Side-chain requirements of a minibinder against a PIN domain protein

The target is a PIN domain-containing protein from the TACK group of archaea, and the sequence used may represent one domain of it. Its site is a largely helical surface on which nonpolar side chains lie among charged ones. The binder is a 76-residue minibinder. Every structure and every change in binding described here is computed, and none is measured.

Target sequence: MPKITFIDSNVFIYVMLKDPSYGHVALDILTRFERGEEVGIISTLVLSQVFAHLARKKKWSAMDKFFEYIEGIPIRVIETTLKDFRRAKELKKKLNLPWRLWDDLIIVSQMERLNIKKIYSNDVDFDAISDVERVFR

Starting design: NEKELEELIERLLRELYKKADAEMYKILKKVYKKFQKKIRKAKKKGKGKEKKEKIEDIMEDFILKLKIMMRLQLDN

The two are predicted to dock like this:
Amino acid sequence: MPKITFIDSNVFIYVMLKDPSYGHVALDILTRFERGEEVGIISTLVLSQVFAHLARKKKWSAMDKFFEYIEGIPIRVIETTLKDFRRAKELKKKLNLPWRLWDDLIIVSQMERLNIKKIYSNDVDFDAISDVERVFR
Amino acid sequence: NEKELEELIERLLRELYKKADAEMYKILKKVYKKFQKKIRKAKKKGKGKEKKEKIEDIMEDFILKLKIMMRLQLDN
Repeated sequence: MPKITFIDSNVFIYVMLKDPSYGHVALDILTRFERGEEVGIISTLVLSQVFAHLARKKKWSAMDKFFEYIEGIPIRVIETTLKDFRRAKELKKKLNLPWRLWDDLIIVSQMERLNIKKIYSNDVDFDAISDVERVFR
Repeated sequence: NEKELEELIERLLRELYKKADAEMYKILKKVYKKFQKKIRKAKKKGKGKEKKEKIEDIMEDFILKLKIMMRLQLDN
């Protein structure tokens, strides 16, 4: 059975914007989903993060390409719910984490309710959150 | 099958090198270098059918990376 892994927005952004340091690593990650070795999950929050970043960089055509790409590979998109926000608030308080980690905490709450332990991300802030295995390779 | 994969790789690389910008070239160089290293290791280590299958798997993986780059990184 293929493994199910959550994917952070920076993986897509590094490929889309041709990051010179991390683009090749992010490309390796996406290839695993294309091969069907893993099933990737993102949420509508992650989608919004990618679109917002591309919009800030004025990469309009890349936004269409990203949407088409996601629909063409085995990456599932889940909804972001108010319940995810409530759980993120509980985690923030419990772990005494700053507001700047808010999006990361929502992502962790989504991973938790889906029983997903692993995330592909270059964001080391996930290392501050127990029960999350962050991989960027 | 290996010859067919080699021909496809050559066609994809020619297209990418023709159309890629400087940023894309930097990524392609790293990806290609890793691909070459994996092929050299596979040729040294395996025997017979298992070696051939591993080499073809490495080539297919590389082809997928090139296709992802074409879909996501080419502006035109």

Initially, the binder's second helix lies near target Lys18, His24 and Asp28, while its third runs from target Arg35 past Thr31 and Leu27 to Val15, Met16 and Tyr69. Each variant is made from, and compared with, the best design so far, called the working design.

L72M+Q73Y: predicted binding holds steady against the starting design. Near the end of the third helix, methionine retains leucine's contacts with target Val15, Met16 and Tyr69. Tyrosine, like glutamine, touches target Val15 and Lys18 and hydrogen-bonds to the Val15 backbone, although a backbone bond to Lys18 disappears. The pair seems to conserve the essential packing, but is not retained.

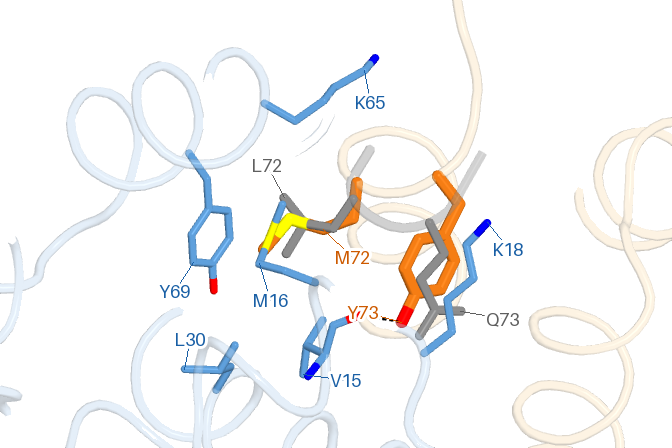
L72M+Q73Y with target Val15, Met16, Lys18 and Tyr69, showing old side chains in gray, new ones in orange and target residues in blue. Here and below, any dashes link polar atoms that lie close in one sampled model; only those that persist from model to model count as bonds in the text.

The computed effect of L64V is favorable. Valine meets the same target residues as leucine, Thr31, Glu34 and Arg35. Binder Glu60 gains a salt bridge to Arg35 and binder Asp57 a backbone hydrogen bond with it, although binder Asp75 loses its salt bridge to target Lys18. The shorter side chain may let the third helix settle closer. This variant becomes the working design.

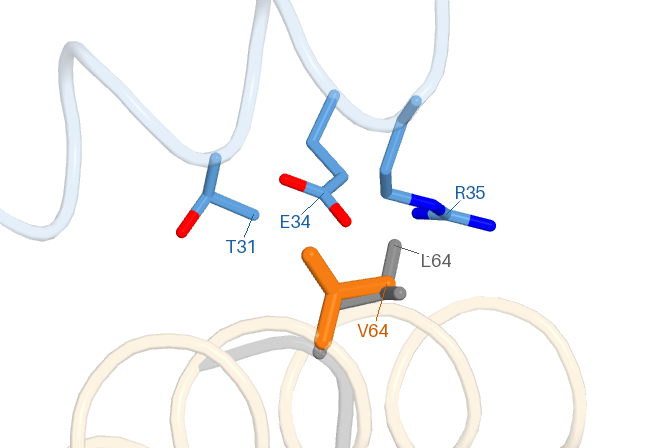
L64V beside target Thr31, Glu34 and Arg35.

On evaluation, D61S hurts predicted binding. Aspartate in the third helix forms a salt bridge with target Arg35, despite lying near the like-charged target Glu37. Serine still touches Arg35 but cannot pair with its charge, and binder Gln73 also loses hold of target Val15. In this background these losses apparently outweigh any relief of repulsion, and the substitution is set aside.

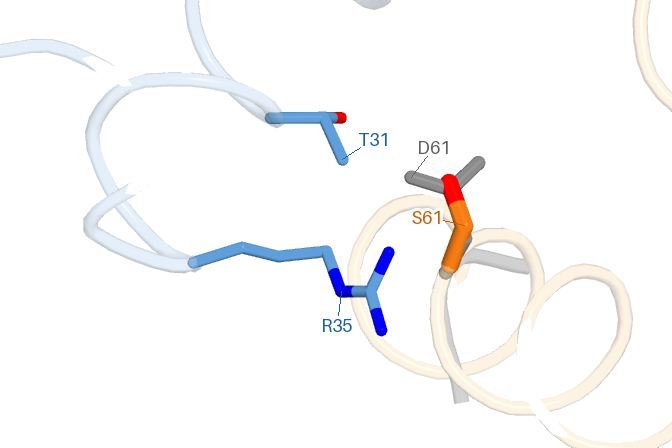
D61S with target Thr31 and Arg35.

Put simply, D21Y is expected to make the binder hold far less tightly. Asp21, in a binder loop, rests against target Lys18 and forms a salt bridge with it, whereas tyrosine finds no stable partner. Binder Gln73 also loses its backbone bond to Lys18, suggesting that the acid helps organize this end of the interface.

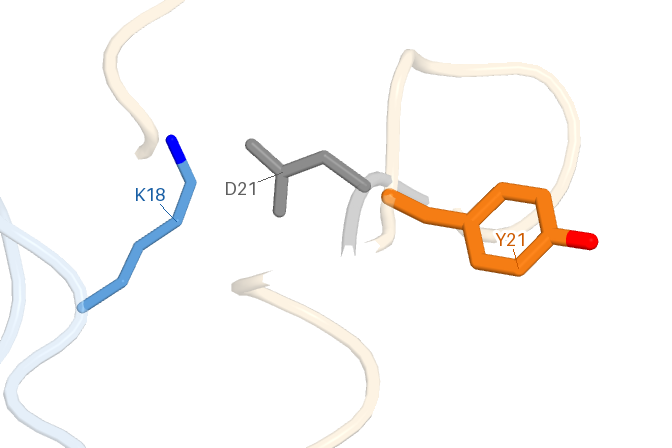
D21Y and target Lys18.

E23Q: modelled binding deteriorates sharply. Glu23, in the second helix, lies against target Lys18. With glutamine the binder adopts a different pose, in which this residue meets target Ile75, Arg76 and Val77. Because the two side chains are similar in size, negative charge near Lys18 may be what matters, even though Glu23 forms no salt bridge in the model.

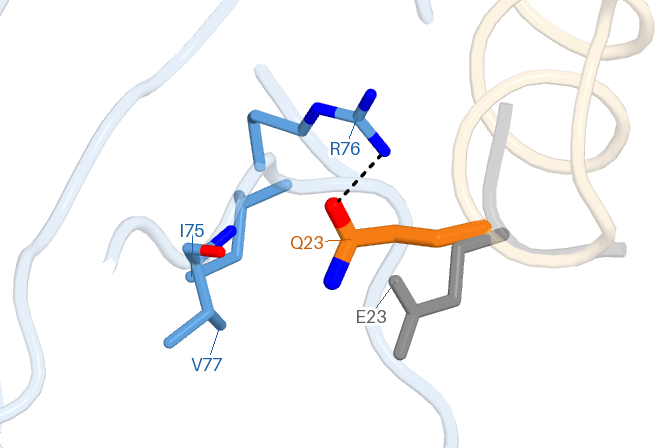
E23Q with target Ile75, Arg76 and Val77, the old binder superimposed on the new pose.

For L72E, the predicted effect is strongly unfavorable, and the binder can no longer be placed reliably. Leucine nestles among target Val15, Met16, Lys65 and Tyr69. A carboxylate in these mostly nonpolar surroundings would have to shed water with little compensation, which probably explains the result.

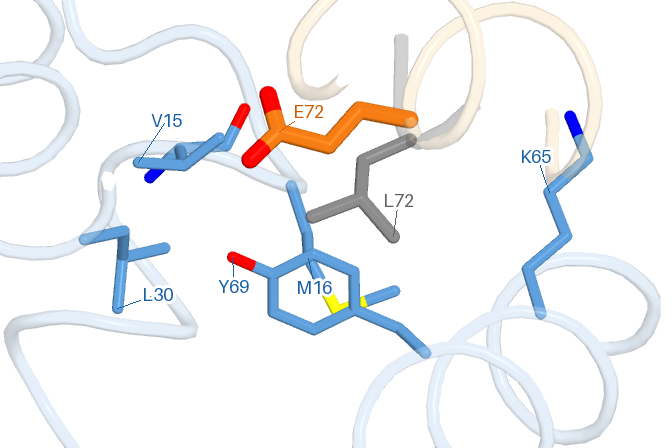
L72E laid onto the earlier design's pose, with target Val15, Met16, Lys65 and Tyr69.

Evaluation of L72V shows severe harm to computed binding, again without a dependable pose. Valine is nonpolar, but it is shorter than leucine and branches next to the backbone. It may be unable to span the space between target Val15, Met16 and Tyr69, so hydrophobicity alone seems insufficient.

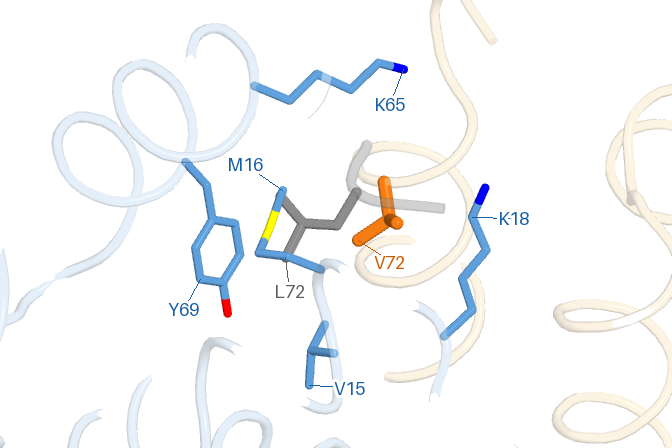
L72V among target Val15, Met16, Lys18, Lys65 and Tyr69.

M69N should, by prediction, leave the binder much more weakly attached. Methionine in the third helix covers target Leu27, while the asparagine variant yields no trustworthy arrangement. A short polar amide is a poor partner for leucine and also favors helices less, and either property could contribute.

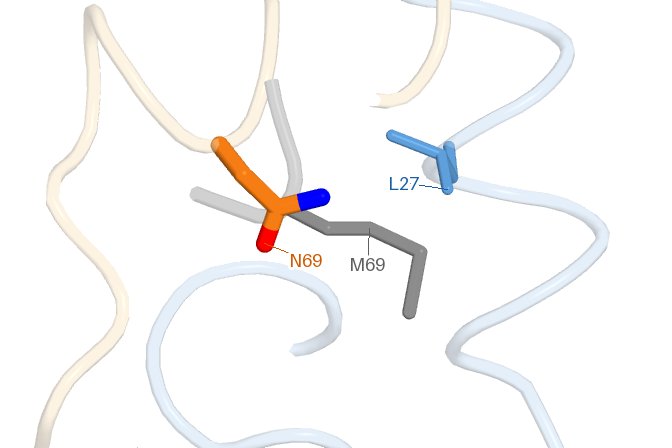
M69N beside target Leu27.

R71F+L72K: predicted binding falls far below that of the working design, and the pose becomes uncertain. The pair removes the salt bridge from binder Arg71 to target Glu34 and puts a charge where binder Leu72 meets target Val15 and Met16. Lysine is a plausible cause, given the sensitivity of position 72, but the substitutions are not separated.

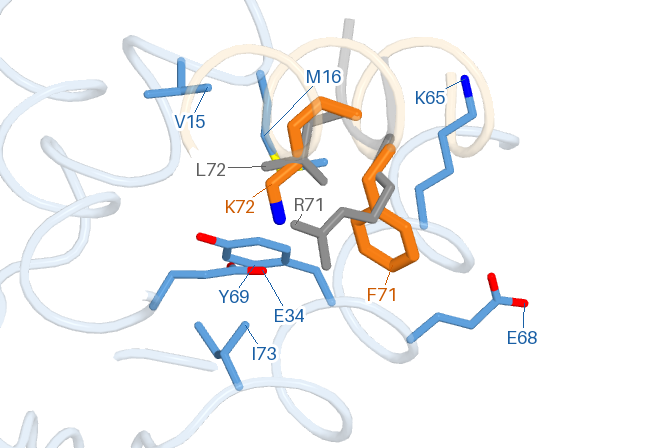
R71F+L72K laid onto the earlier design's pose, with target Val15, Met16, Glu34 and Tyr69.

The modelled effect of R71I is essentially null. The salt bridge to target Glu34 gives way to a nonpolar contact with target Tyr69. Either the bridge contributes little or the new packing compensates, so position 71 does not appear to need a charge. The working design keeps arginine.

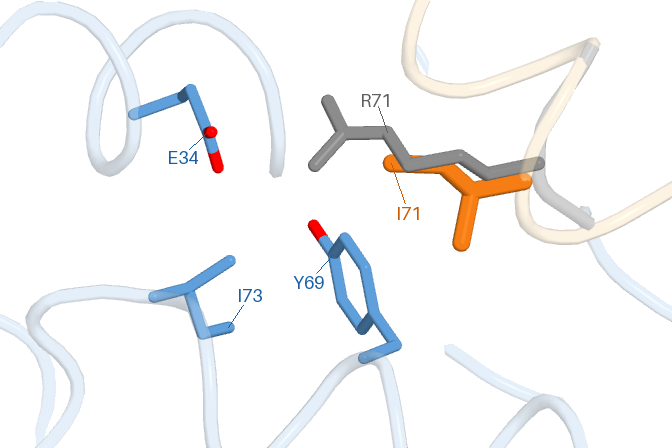
R71I with target Glu34, Tyr69 and Ile73.

When L74N is assessed, it weakens predicted binding. Leu74, in the binder's terminal loop, makes a backbone hydrogen bond with target Lys65, which asparagine only grazes. Neighboring binder Gln73 also loses its interactions with target Val15 and Lys18. Leucine may therefore act indirectly, by keeping the tail in a suitable conformation.

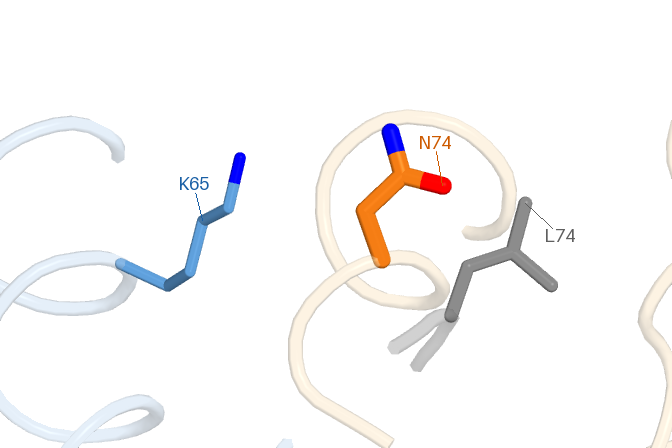
L74N near target Lys65.

In plain terms, E60D+R71A is predicted to loosen the binder greatly. The shorter aspartate scarcely reaches target Arg35, and alanine only brushes target Lys65 and Tyr69, so the salt bridges to Arg35 and Glu34 from these third-helix positions both vanish. Unlike isoleucine at position 71, alanine offers little replacement packing, but its share of the loss cannot be determined.

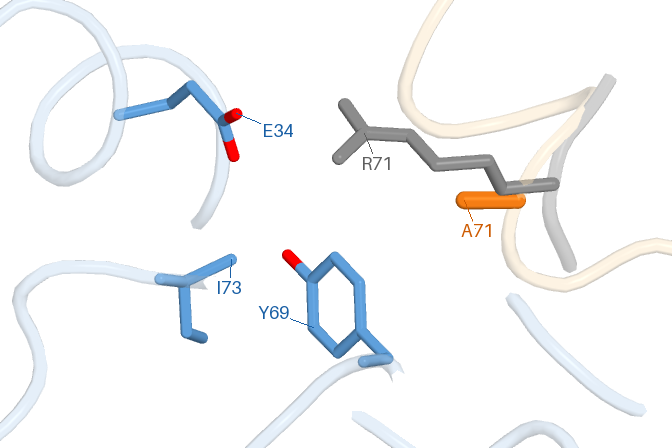
R71A with target Glu34, Tyr69 and Ile73.

E23W+I27E: computed binding deteriorates markedly, leaving no credible model of the complex. In the second helix, a bulky ring replaces the acid beside target Lys18, and a charge replaces the isoleucine lying against target Lys18, Gly23 and His24. Either could disturb this close approach.

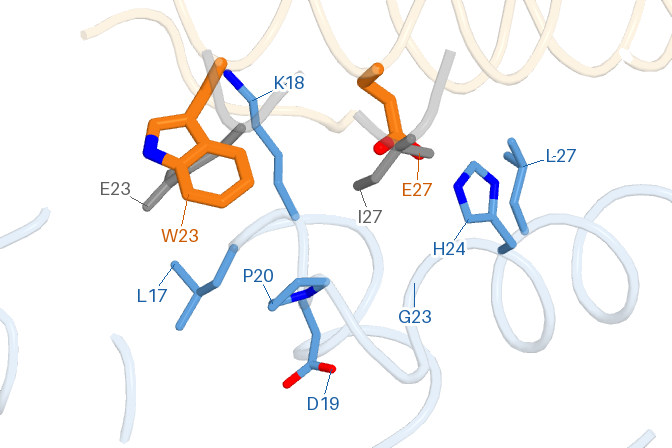
E23W+I27E with target Lys18, Pro20, Gly23 and His24.

The predicted effect of L72I is unfavorable. Isoleucine keeps contact with target Val15 and Met16 but not with Lys65 or Tyr69, and binder Gln73 loses its grip on target Val15 and Lys18. Since leucine and isoleucine are isomers, shape is the likely cause. Branching next to the backbone seems unsuitable here, and more so in the smaller valine.

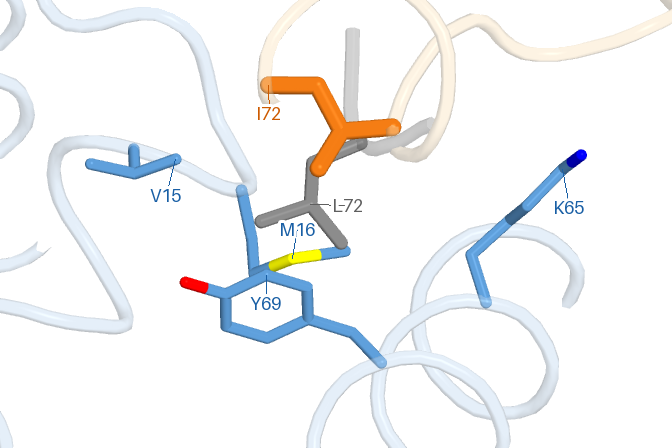
L72I among target Val15, Met16, Lys65 and Tyr69.

Assessed in turn, K65T helps modelled binding. The binder's lysine, in the third helix, lies along target Leu27, Asp28 and Thr31 and forms a salt bridge with Asp28. Threonine surrenders that bridge, keeps the Leu27 contact and hydrogen-bonds to Thr31. A compact side chain with a nearby polar partner may fit better than a long, flexible one, particularly as binder Lys34 also pairs with Asp28. K65T joins L64V in the working design.

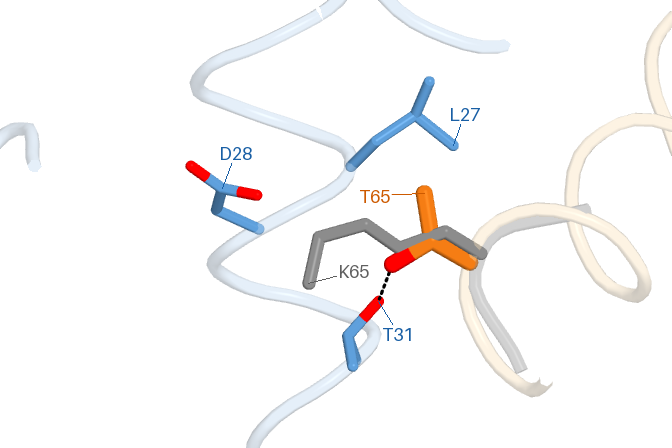
K65T with target Leu27, Asp28 and Thr31.

Simply stated, I27A is expected to make the binder grip far more weakly, and its placement becomes unreliable. A methyl group cannot cover target Lys18, Gly23 and His24 as isoleucine does. Alanine suits helices well, so lost packing is the more probable explanation.

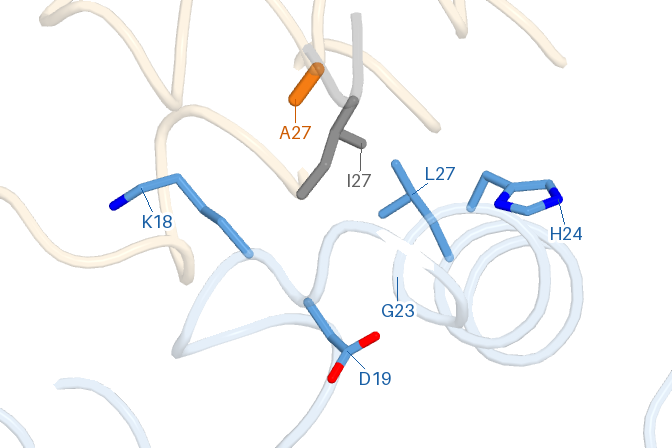
I27A with target Lys18, Gly23, His24 and Leu27.

D61S+Q73M: predicted binding improves over the working design. Serine touches target Arg35, giving up the salt bridge but removing a negative charge near target Glu37. Methionine keeps glutamine's contacts with target Val15 and Lys18 without its hydrogen bonds, and may suit their hydrocarbon surfaces better. D61S alone was unfavorable earlier, but that background lacked K65T, and Q73M is never tested singly, so neither can be credited separately. Both are carried forward.

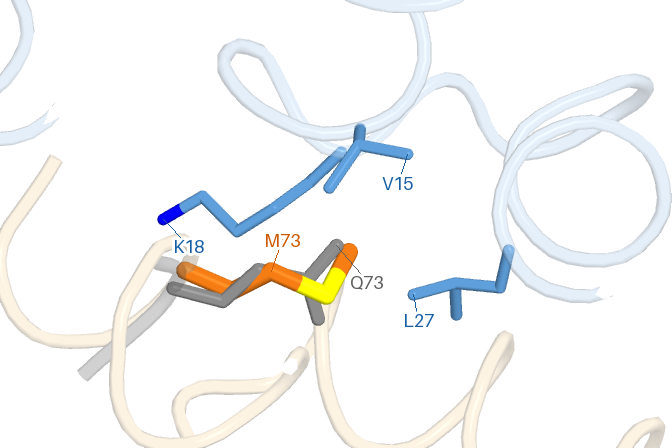
Q73M with target Val15, Lys18 and Leu27.

For E23Y, the computed effect is unfavorable. Tyrosine keeps the contact with target Lys18 and adds one with Pro20, but binder Val64 loses target Glu34, and binder Asn76 loses target Ala62 and Lys65. Extra local contact evidently does not guarantee a better overall fit. As with glutamine, removal of the negative charge may contribute, and glutamate is kept.

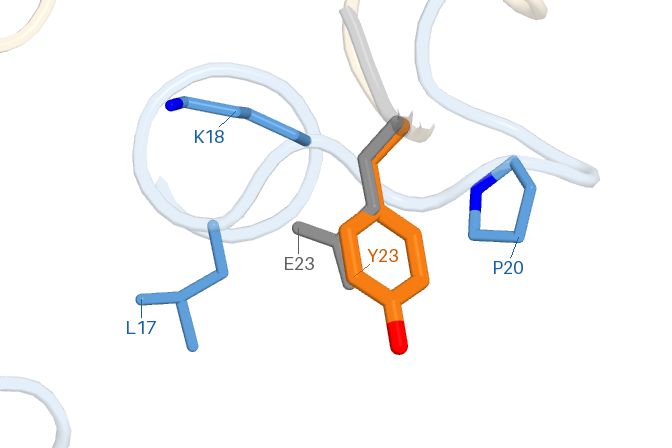
E23Y with target Leu17, Lys18 and Pro20.

The best design overall therefore carries D61S+L64V+K65T+Q73M. It is predicted to bind far better than the starting design, and its interface is modelled with confidence.

Final design: NEKELEELIERLLRELYKKADAEMYKILKKVYKKFQKKIRKAKKKGKGKEKKEKIEDIMESFIVTLKIMMRLMLDN

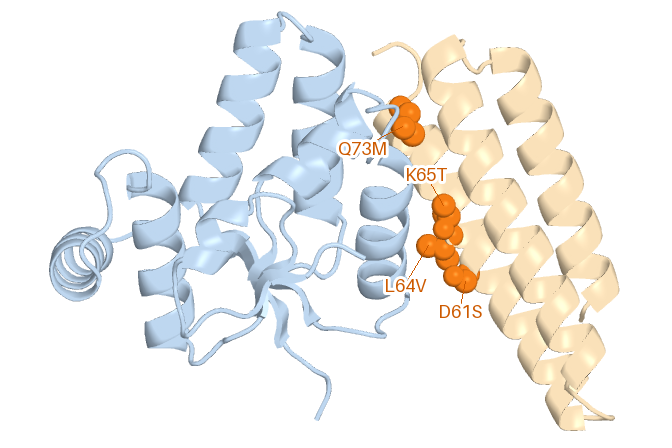
The whole final complex, with the target in pale blue, the binder in pale orange and side chains that differ from the start as orange spheres.

For this target, the predictions favor well-fitted nonpolar side chains at three binder positions: leucine at 72 against target Val15, Met16 and Tyr69, methionine at 69 over target Leu27, and isoleucine at 27 against target Gly23 and His24. Methionine at 72 is tolerated, at least alongside Q73Y. Around target Lys18 they favor acids at binder positions 21 and 23, and in the binder's tail they favor leucine over asparagine at 74.

Facing target Thr31 and Arg35, the predictions prefer compact residues, valine at 64 and threonine at 65, with binder Asp57 and Glu60 pairing with the arginine. Serine at 61 is supported only in company with methionine at 73 and threonine at 65, while position 71 accepts arginine or isoleucine. They argue against charge or branching next to the backbone at 72, against truncation at 27, against a short polar residue at 69, and against neutral or aromatic replacements for the acids near target Lys18.